# Shaping a nanobody against a putative Micromonosporaceae transcriptional regulator

Target, a putative transcriptional regulator from Micromonosporaceae (possibly one domain): MYVSARTDYAVRAMLAITADHPHLVKAAALAAAQDIPLSFLQGILLDLRRAGLLHSHRGVDGGYSLARPAEDITIGDVVRAVGGALTTVRGLPTTTTTYHGVATGLKDVWLDVEQAIENVVDHRTLAEITVSQIPTI

Starting nanobody: QVQLQESGGGLVQPGGSLRLSCAASGFFSDIRKNRWYRQAPGEEREFVAFILASDGYTNYADSVKGRFTISRDNGKNTLYLQMNSLKPEDTAVYFCVAVTRSNEQSWGQGTQVTVSS

Backbone model:
Amino acid sequence: MYVSARTDYAVRAMLAITADHPHLVKAAALAAAQDIPLSFLQGILLDLRRAGLLHSHRGVDGGYSLARPAEDITIGDVVRAVGGALTTVRGLPTTTTTYHGVATGLKDVWLDVEQAIENVVDHRTLAEITVSQIPTI
Amino acid sequence: QVQLQESGGGLVQPGGSLRLSCAASGFFSDIRKNRWYRQAPGEEREFVAFILASDGYTNYADSVKGRFTISRDNGKNTLYLQMNSLKPEDTAVYFCVAVTRSNEQSWGQGTQVTVSS
Repeated sequence: MYVSARTDYAVRAMLAITADHPHLVKAAALAAAQDIPLSFLQGILLDLRRAGLLHSHRGVDGGYSLARPAEDITIGDVVRAVGGALTTVRGLPTTTTTYHGVATGLKDVWLDVEQAIENVVDHRTLAEITVSQIPTI
Repeated sequence: QVQLQESGGGLVQPGGSLRLSCAASGFFSDIRKNRWYRQAPGEEREFVAFILASDGYTNYADSVKGRFTISRDNGKNTLYLQMNSLKPEDTAVYFCVAVTRSNEQSWGQGTQVTVSS
């Protein structure tokens, strides 16, 4: 699995928004806090909203909030929202690859790698990751 | 597209049990995650539970932990929600949701659960 800058930024954005819940988070503040170029972050936030992970709120007091509870959002959900498949082979989803001759068993190797990644990223919710970062009073 | 149909809702007394079913049709092997949500009158939809198709890993909302069990029968492409120790606060329309490997979501039409004496 290659974690692109876009994927890394998307996960960090979701964690920051989770940590500030229920307060709205402005894109500019998030970009400054996470050292992410604002125009690049705005594209990421759009993808996250279209995937149903964020609500956007317009106006001076606007910003972003979670569209689903942090307990329902895994790292894998965020990665898929901005990157599509968790693993790719020659730019295609692993499930769509085909092999011939002596290589026919190779698809199962790549599927096993994808399963191992799912067992990590789909078992980790945003709520679990941010619990120790949320101040207690 | 995946089509979902819930069943098993109804009227039950406090402390009772119900088992909801959600039959999936269409591209069954493409489902990676199943969820239950619920919506009480005048309220927003509330997360109940999810289950992963890959390994059966589950997660629950705190309000239902220990009382509700999500499960999946891969042979029948059917999702279940076993609801025990039901409370009046559990009264809602219950929706099943399927999430595909391409990250598309499909929602069922919902089934009414009413917990009252």

Numbering is sequential along each chain, with no antibody scheme. Nothing here is measured in a lab: every structure and outcome is computed.

The site spans a target loop running from Arg68 to Thr74 and helical residues including Asp77, Arg80, Asp122 and His123. The binder meets it with its CDR loops and neighbouring framework. Each step modifies the incumbent, the best design so far, and is judged against it.

## Step 1: R32T/D55E

For binding to the target, is R32T/D55E an upgrade or a downgrade?

Prediction: a large downgrade. The binder's CDR1 Arg32 forms a salt bridge with target Asp77 and rests against Arg80, while its CDR2 Asp55 hydrogen-bonds to target His123. The variant has no reliable binding pose, and either substitution could be responsible.

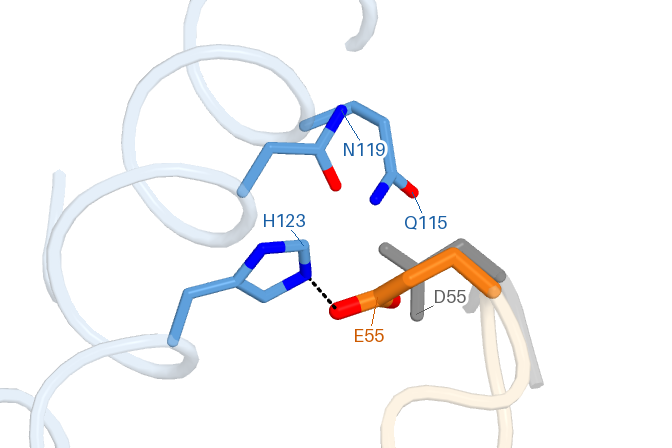
D55E near target Gln115, Asn119 and His123, with the old side chain gray, the new orange and target residues blue. Dashes in these pictures mark polar contacts in a single prediction; a bond that most other predictions lack is treated as absent in the text.

## Step 2: R35L

If we introduce R35L, should we expect the binder to improve?

Prediction: no, expect no meaningful change. CDR1 Arg35 pairs with target Asp72 but sits near the like-charged Arg68. Leucine only packs against Asp72, and binder Lys33 also loses its salt bridge there. Reduced repulsion may offset the lost attraction. Arg35 stays.

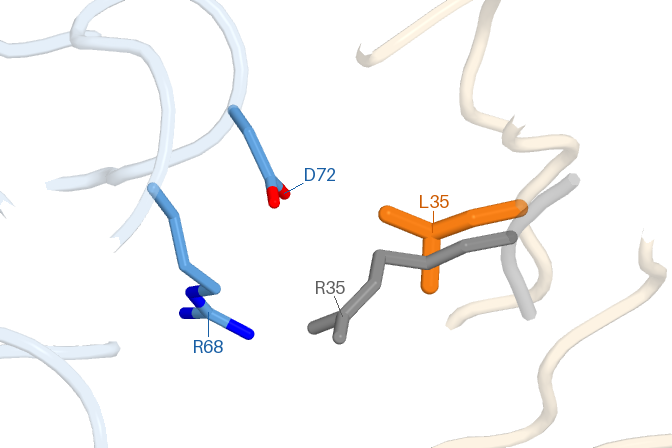
R35L beside target Arg68 and Asp72.

## Step 3: L52W

For L52W, in which direction does binding move?

Prediction: sharply downward. CDR2 Leu52 lies against target Asp122. Tryptophan leaves the complex without a dependable pose, perhaps because its double ring needs too much room.

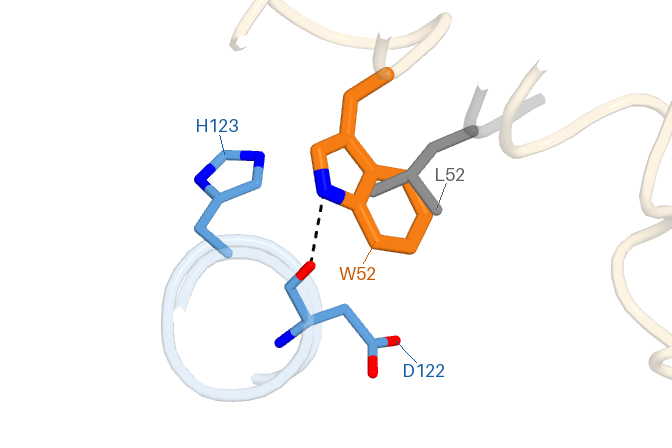
L52W with target Asp122 and His123.

## Step 4: Y57L

What does Y57L do to the interaction with the target?

Prediction: it loosens it greatly. CDR2 Tyr57 packs against target His123 and hydrogen-bonds to its backbone. Leucine offers neither ring nor hydroxyl, which may explain why no convincing pose emerges.

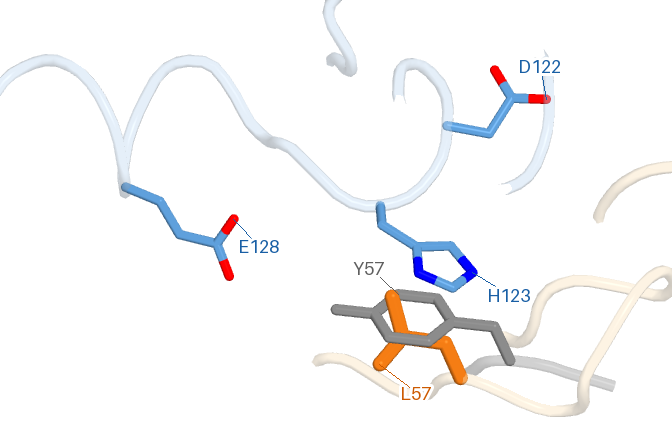
Y57L near target Asp122, His123 and Glu128.

## Step 5: F50L

Is F50L an upgrade or a downgrade?

Prediction: a large downgrade. CDR2 Phe50 covers target Asp72, Thr74 and Thr125. With leucine the docking becomes uncertain, suggesting that a smaller hydrophobic group cannot replace the broad ring.

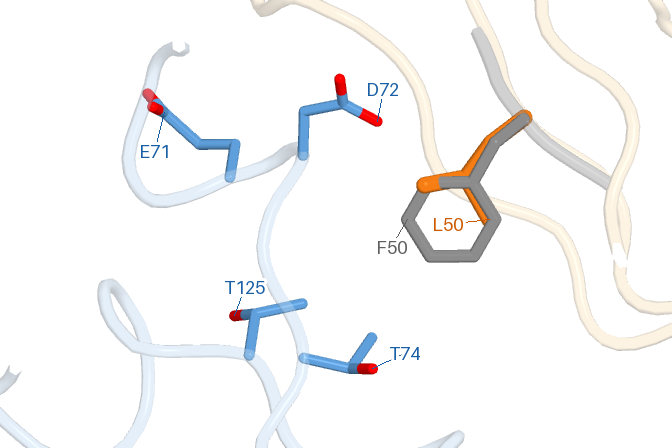
F50L laid onto the incumbent's pose, with target Glu71, Asp72, Thr74 and Thr125.

## Step 6: R32E

Should we expect R32E to improve the binder?

Prediction: no, expect a steep decline. The substitution reverses the charge that pairs with target Asp77, and no trustworthy pose remains. Although target Arg80 is nearby, the acidic surroundings seem to matter more.

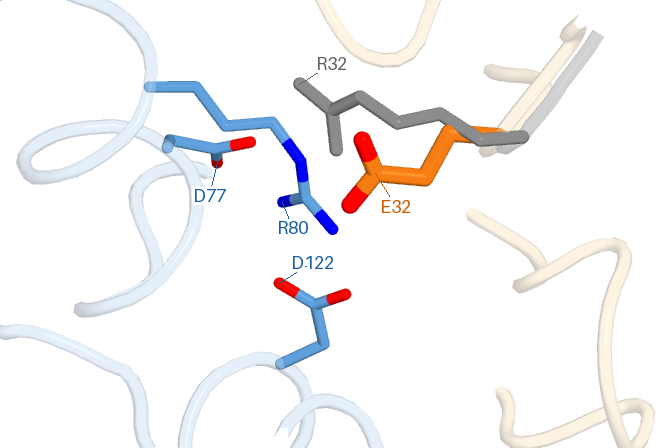
R32E laid onto the incumbent's pose, with target Asp77, Arg80 and Asp122.

## Step 7: R35Y

Which way does binding move with R35Y?

Prediction: far downward. Tyrosine gives up the salt bridge to target Asp72, and the binder finds no clear placement. Since leucine is tolerated without that bridge, the large rigid ring is the likelier problem.

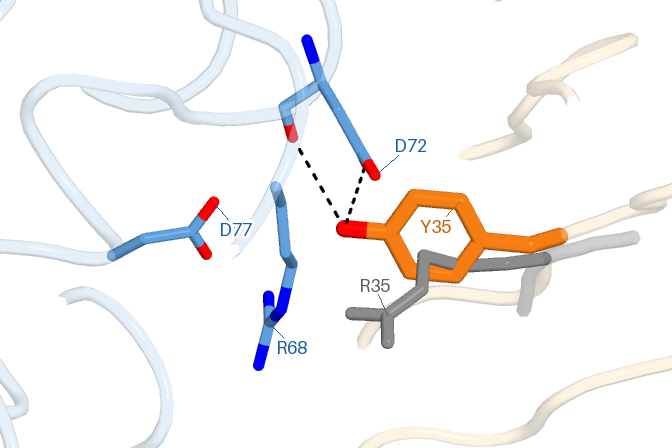
R35Y among target Arg68, Asp72 and Asp77.

## Step 8: R35H

What does R35H do to the interaction?

Prediction: it tightens it. Histidine replaces the salt bridge to target Asp72 with a hydrogen bond, while the binder's CDR3 Asn103 gains one to the backbone of target Arg80. Compact and mostly neutral, histidine plausibly satisfies Asp72 without repelling target Arg68. This variant becomes the incumbent.

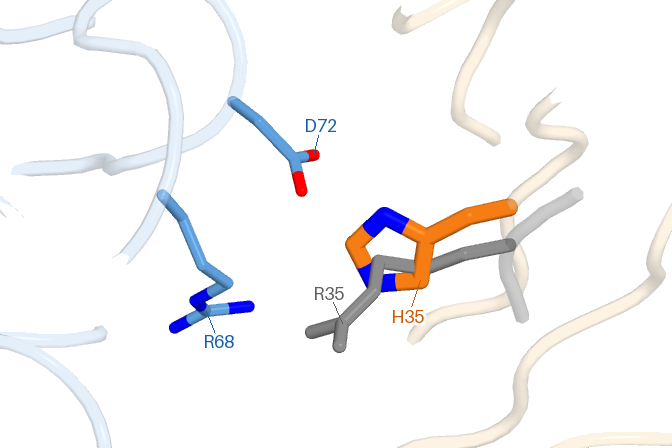
R35H beside target Arg68 and Asp72.

## Step 9: N103L

Is N103L an upgrade or a downgrade?

Prediction: a large downgrade. Leucine's side chain cannot reproduce Asn103's hydrogen bond to the target's Arg80 backbone, and the pose becomes unreliable. In this design, that bond may help position CDR3.

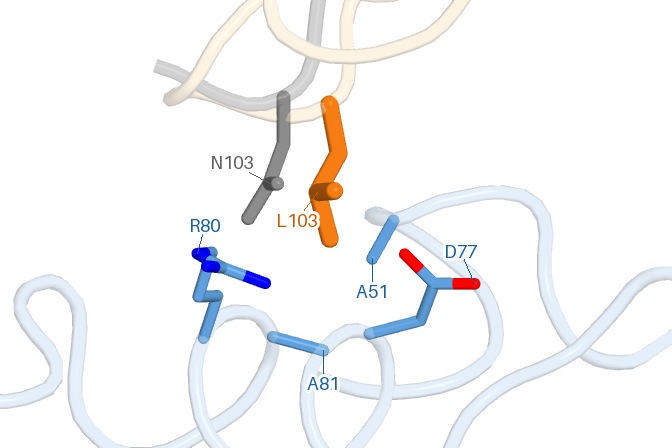
N103L near target Ala51, Asp77, Arg80 and Ala81.

## Step 10: L52I

If we introduce L52I, should the binder improve?

Prediction: yes, improvement expected. Isoleucine packs against target Asp122 as leucine does, and nearby binder Ser54 gains a hydrogen bond to target Glu118. Branching closer to the backbone may adjust CDR2 without adding bulk. Ile52 joins the incumbent.

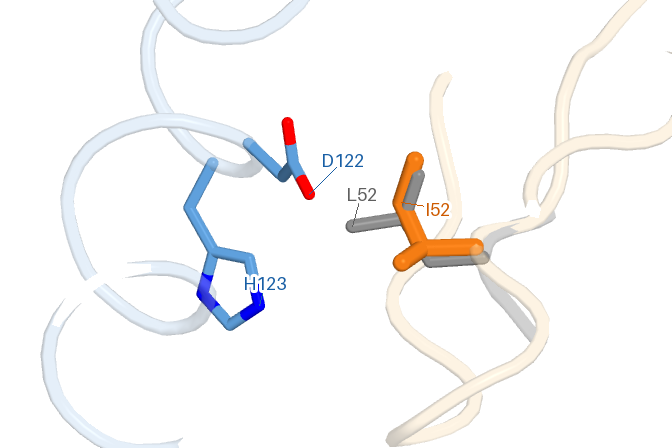
L52I with target Asp122 and His123.

## Step 11: K33R/N103L

In which direction does K33R/N103L move binding?

Prediction: steeply downward. CDR1 Lys33 forms salt bridges with target Asp72 and Asp77, and binder Asn103 bonds to the target's Arg80 backbone. The double variant has no credible pose. Given step 9, N103L is the stronger suspect.

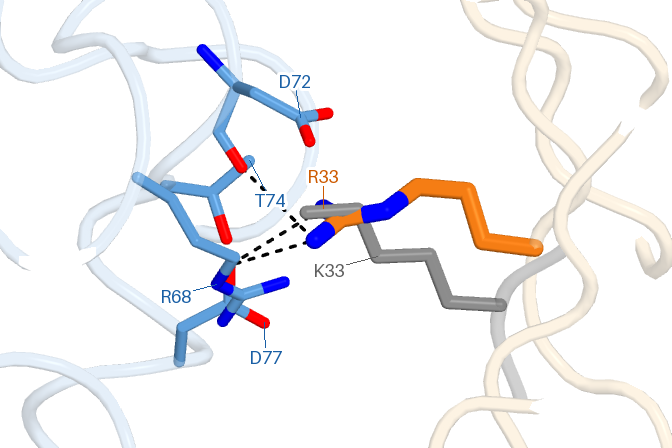
K33R among target Arg68, Asp72, Thr74 and Asp77.

## Step 12: N103L

What does N103L alone do, now that the binder carries Ile52?

Prediction: it greatly loosens the interaction. Removing the amide that bonds to target Arg80 again leaves the docking unresolved, so K33R is not needed to explain step 11.

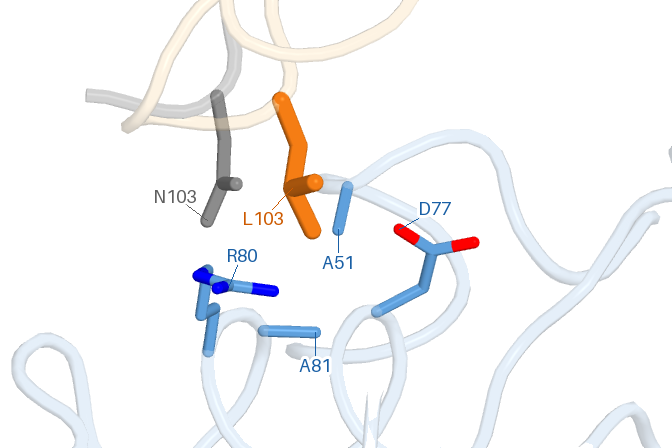
N103L with target Ala51, Asp77, Arg80 and Ala81.

## Step 13: K33R/V99T

Is K33R/V99T an upgrade or a downgrade?

Prediction: an upgrade. Binder Arg33 keeps lysine's salt bridges to target Asp72 and Asp77 and its hydrogen bond to the Asp72 backbone, but no longer lies close to target Arg68. CDR3 position 99 makes no lasting target contact as valine or threonine. Less repulsion or a shifted loop could help, but neither substitution can be credited alone. Both are carried forward.

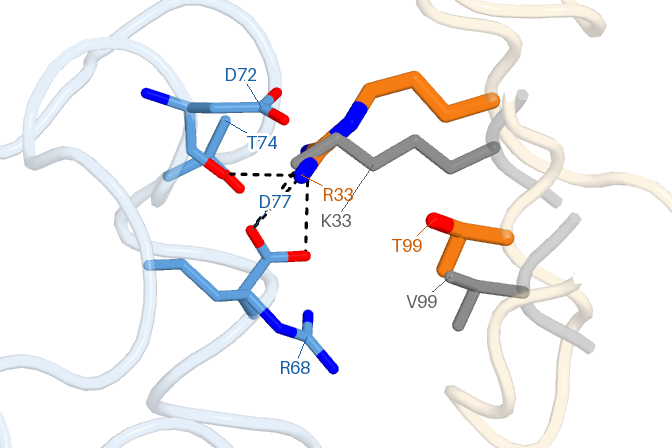
K33R/V99T, shown with target Arg68, Asp72, Thr74 and Asp77.

## Step 14: F50V/Y57P

Should we expect F50V/Y57P to improve the binder?

Prediction: no, expect a severe decline. CDR2 loses the rings that rest on target Asp72, Thr125 and His123, and proline also constrains its backbone. No firm pose results. This fits steps 4 and 5, though the two effects cannot be separated.

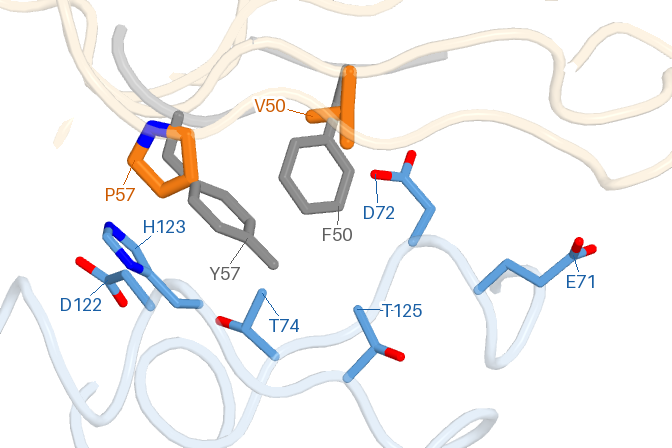
F50V/Y57P laid onto the incumbent's pose, with target Glu71, Asp72, Thr74, Asp122, His123 and Thr125.

## Step 15: R32S/H35F

Which way does binding move with R32S/H35F?

Prediction: sharply downward. Serine cannot form the salt bridge to target Asp77, and phenylalanine cannot hydrogen-bond to target Asp72. The placement becomes doubtful, and either loss might account for it.

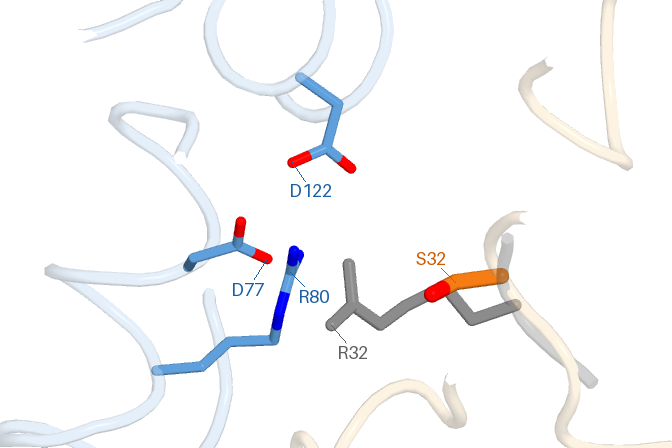
R32S near target Asp77, Arg80 and Asp122.

## Step 16: S54E

What does S54E do to the interaction?

Prediction: nothing notable; the interaction holds. In this incumbent, CDR2 Ser54 only grazes target Gln115 and Glu118. Glutamate just brushes Gln115, and binder Phe50 loses contact with target Thr74. Position 54 appears peripheral, and serine stays.

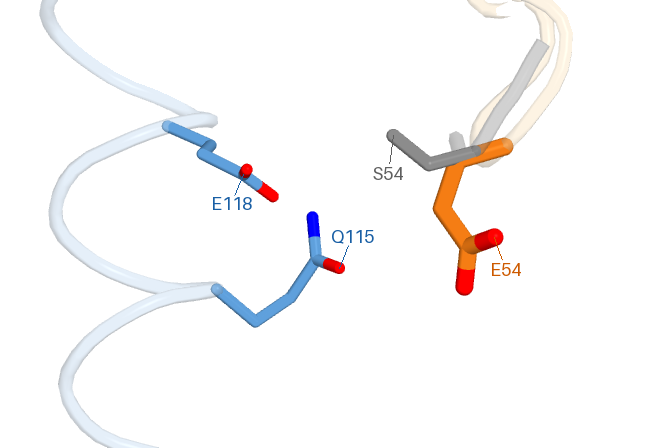
S54E near target Gln115 and Glu118.

## Step 17: H35F

Is H35F on its own an upgrade or a downgrade?

Prediction: a large downgrade. Phenylalanine still packs against target Asp72 but lacks histidine's hydrogen bond, and binder framework Tyr37 loses its packing there. Because leucine is tolerated in step 2 and tyrosine is not in step 7, crowding by a six-membered ring probably contributes.

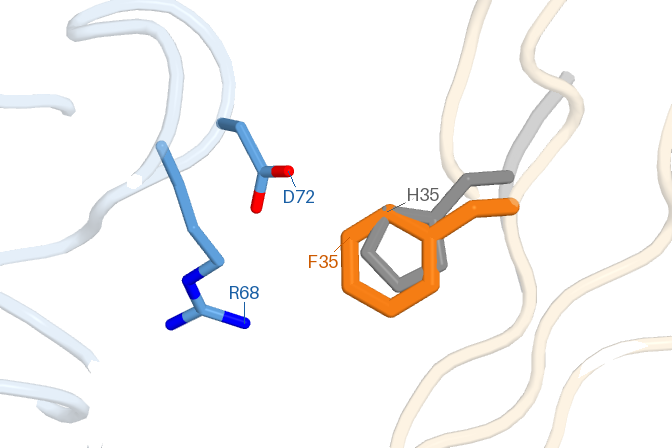
H35F beside target Arg68 and Asp72.

## Step 18: N103L

If we introduce N103L into the present incumbent, should it improve?

Prediction: yes, improvement expected. Here binder Asn103 bonds to target Arg68 through its own backbone, and no longer to Arg80. Leucine keeps that bond and adds packing against target Leu53, Asp77 and Ala81, a partly hydrophobic patch. Binder Arg32 gains a salt bridge to target Asp122, while Phe50 loses contact with target Thr74.

This variant differs from step 11's only by V99T, so Thr99 seems to let CDR3 accommodate leucine, although its contacts do not show how. Leu103 is kept.

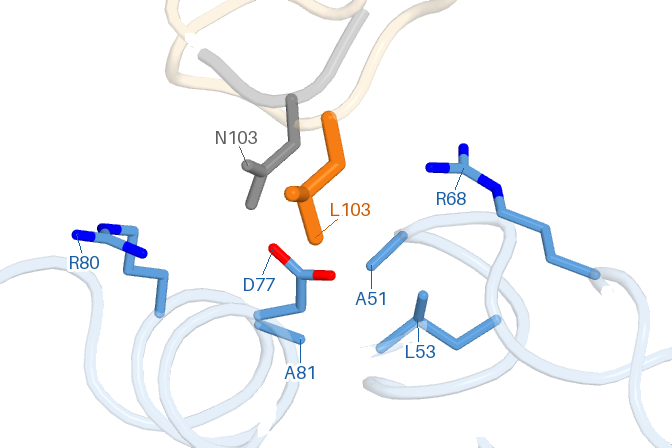
N103L among target Ala51, Leu53, Arg68, Asp77, Arg80 and Ala81.

## What this target wants

The best design carries K33R/R35H/L52I/V99T/N103L. It is predicted to bind far better than the start, with a confidently modelled interface.

Final nanobody: QVQLQESGGGLVQPGGSLRLSCAASGFFSDIRRNHWYRQAPGEEREFVAFIIASDGYTNYADSVKGRFTISRDNGKNTLYLQMNSLKPEDTAVYFCVATTRSLEQSWGQGTQVTVSS

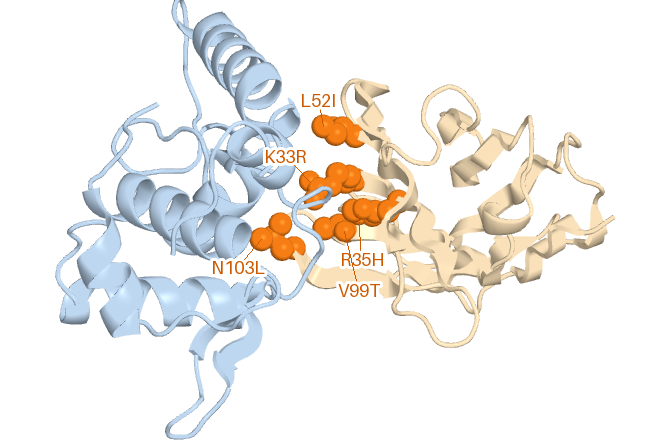
The final complex, target pale blue and binder pale orange, with side chains that differ from the start as orange spheres.

In CDR1, the predictions favor positive charge at positions 32 and 33. Arg32 ends up paired with target Glu118 and Asp122, and Arg33 with target Asp72 and Asp77. Position 35, near the target's Arg68, does best with a compact hydrogen-bonding histidine facing Asp72.

In CDR2, they favor aromatic Phe50 against target Asp72 and Thr125, aromatic Tyr57 against target His123, and a modest branched isoleucine at 52. Binder Asp55 also bonds to His123 but is never varied alone. The binder's Tyr37, Phe47, Asn59 and Gln105 contact the target's Arg68–Asp72 stretch and remain untested.

In CDR3, they favor hydrophobic Leu103 against target Leu53 and Ala81, but only in the design that also carries Thr99 and Arg33.

The predictions argue against an acid at binder position 32, phenylalanine or tyrosine at 35, tryptophan at 52, and replacing the rings at 50 or 57 with smaller aliphatic side chains.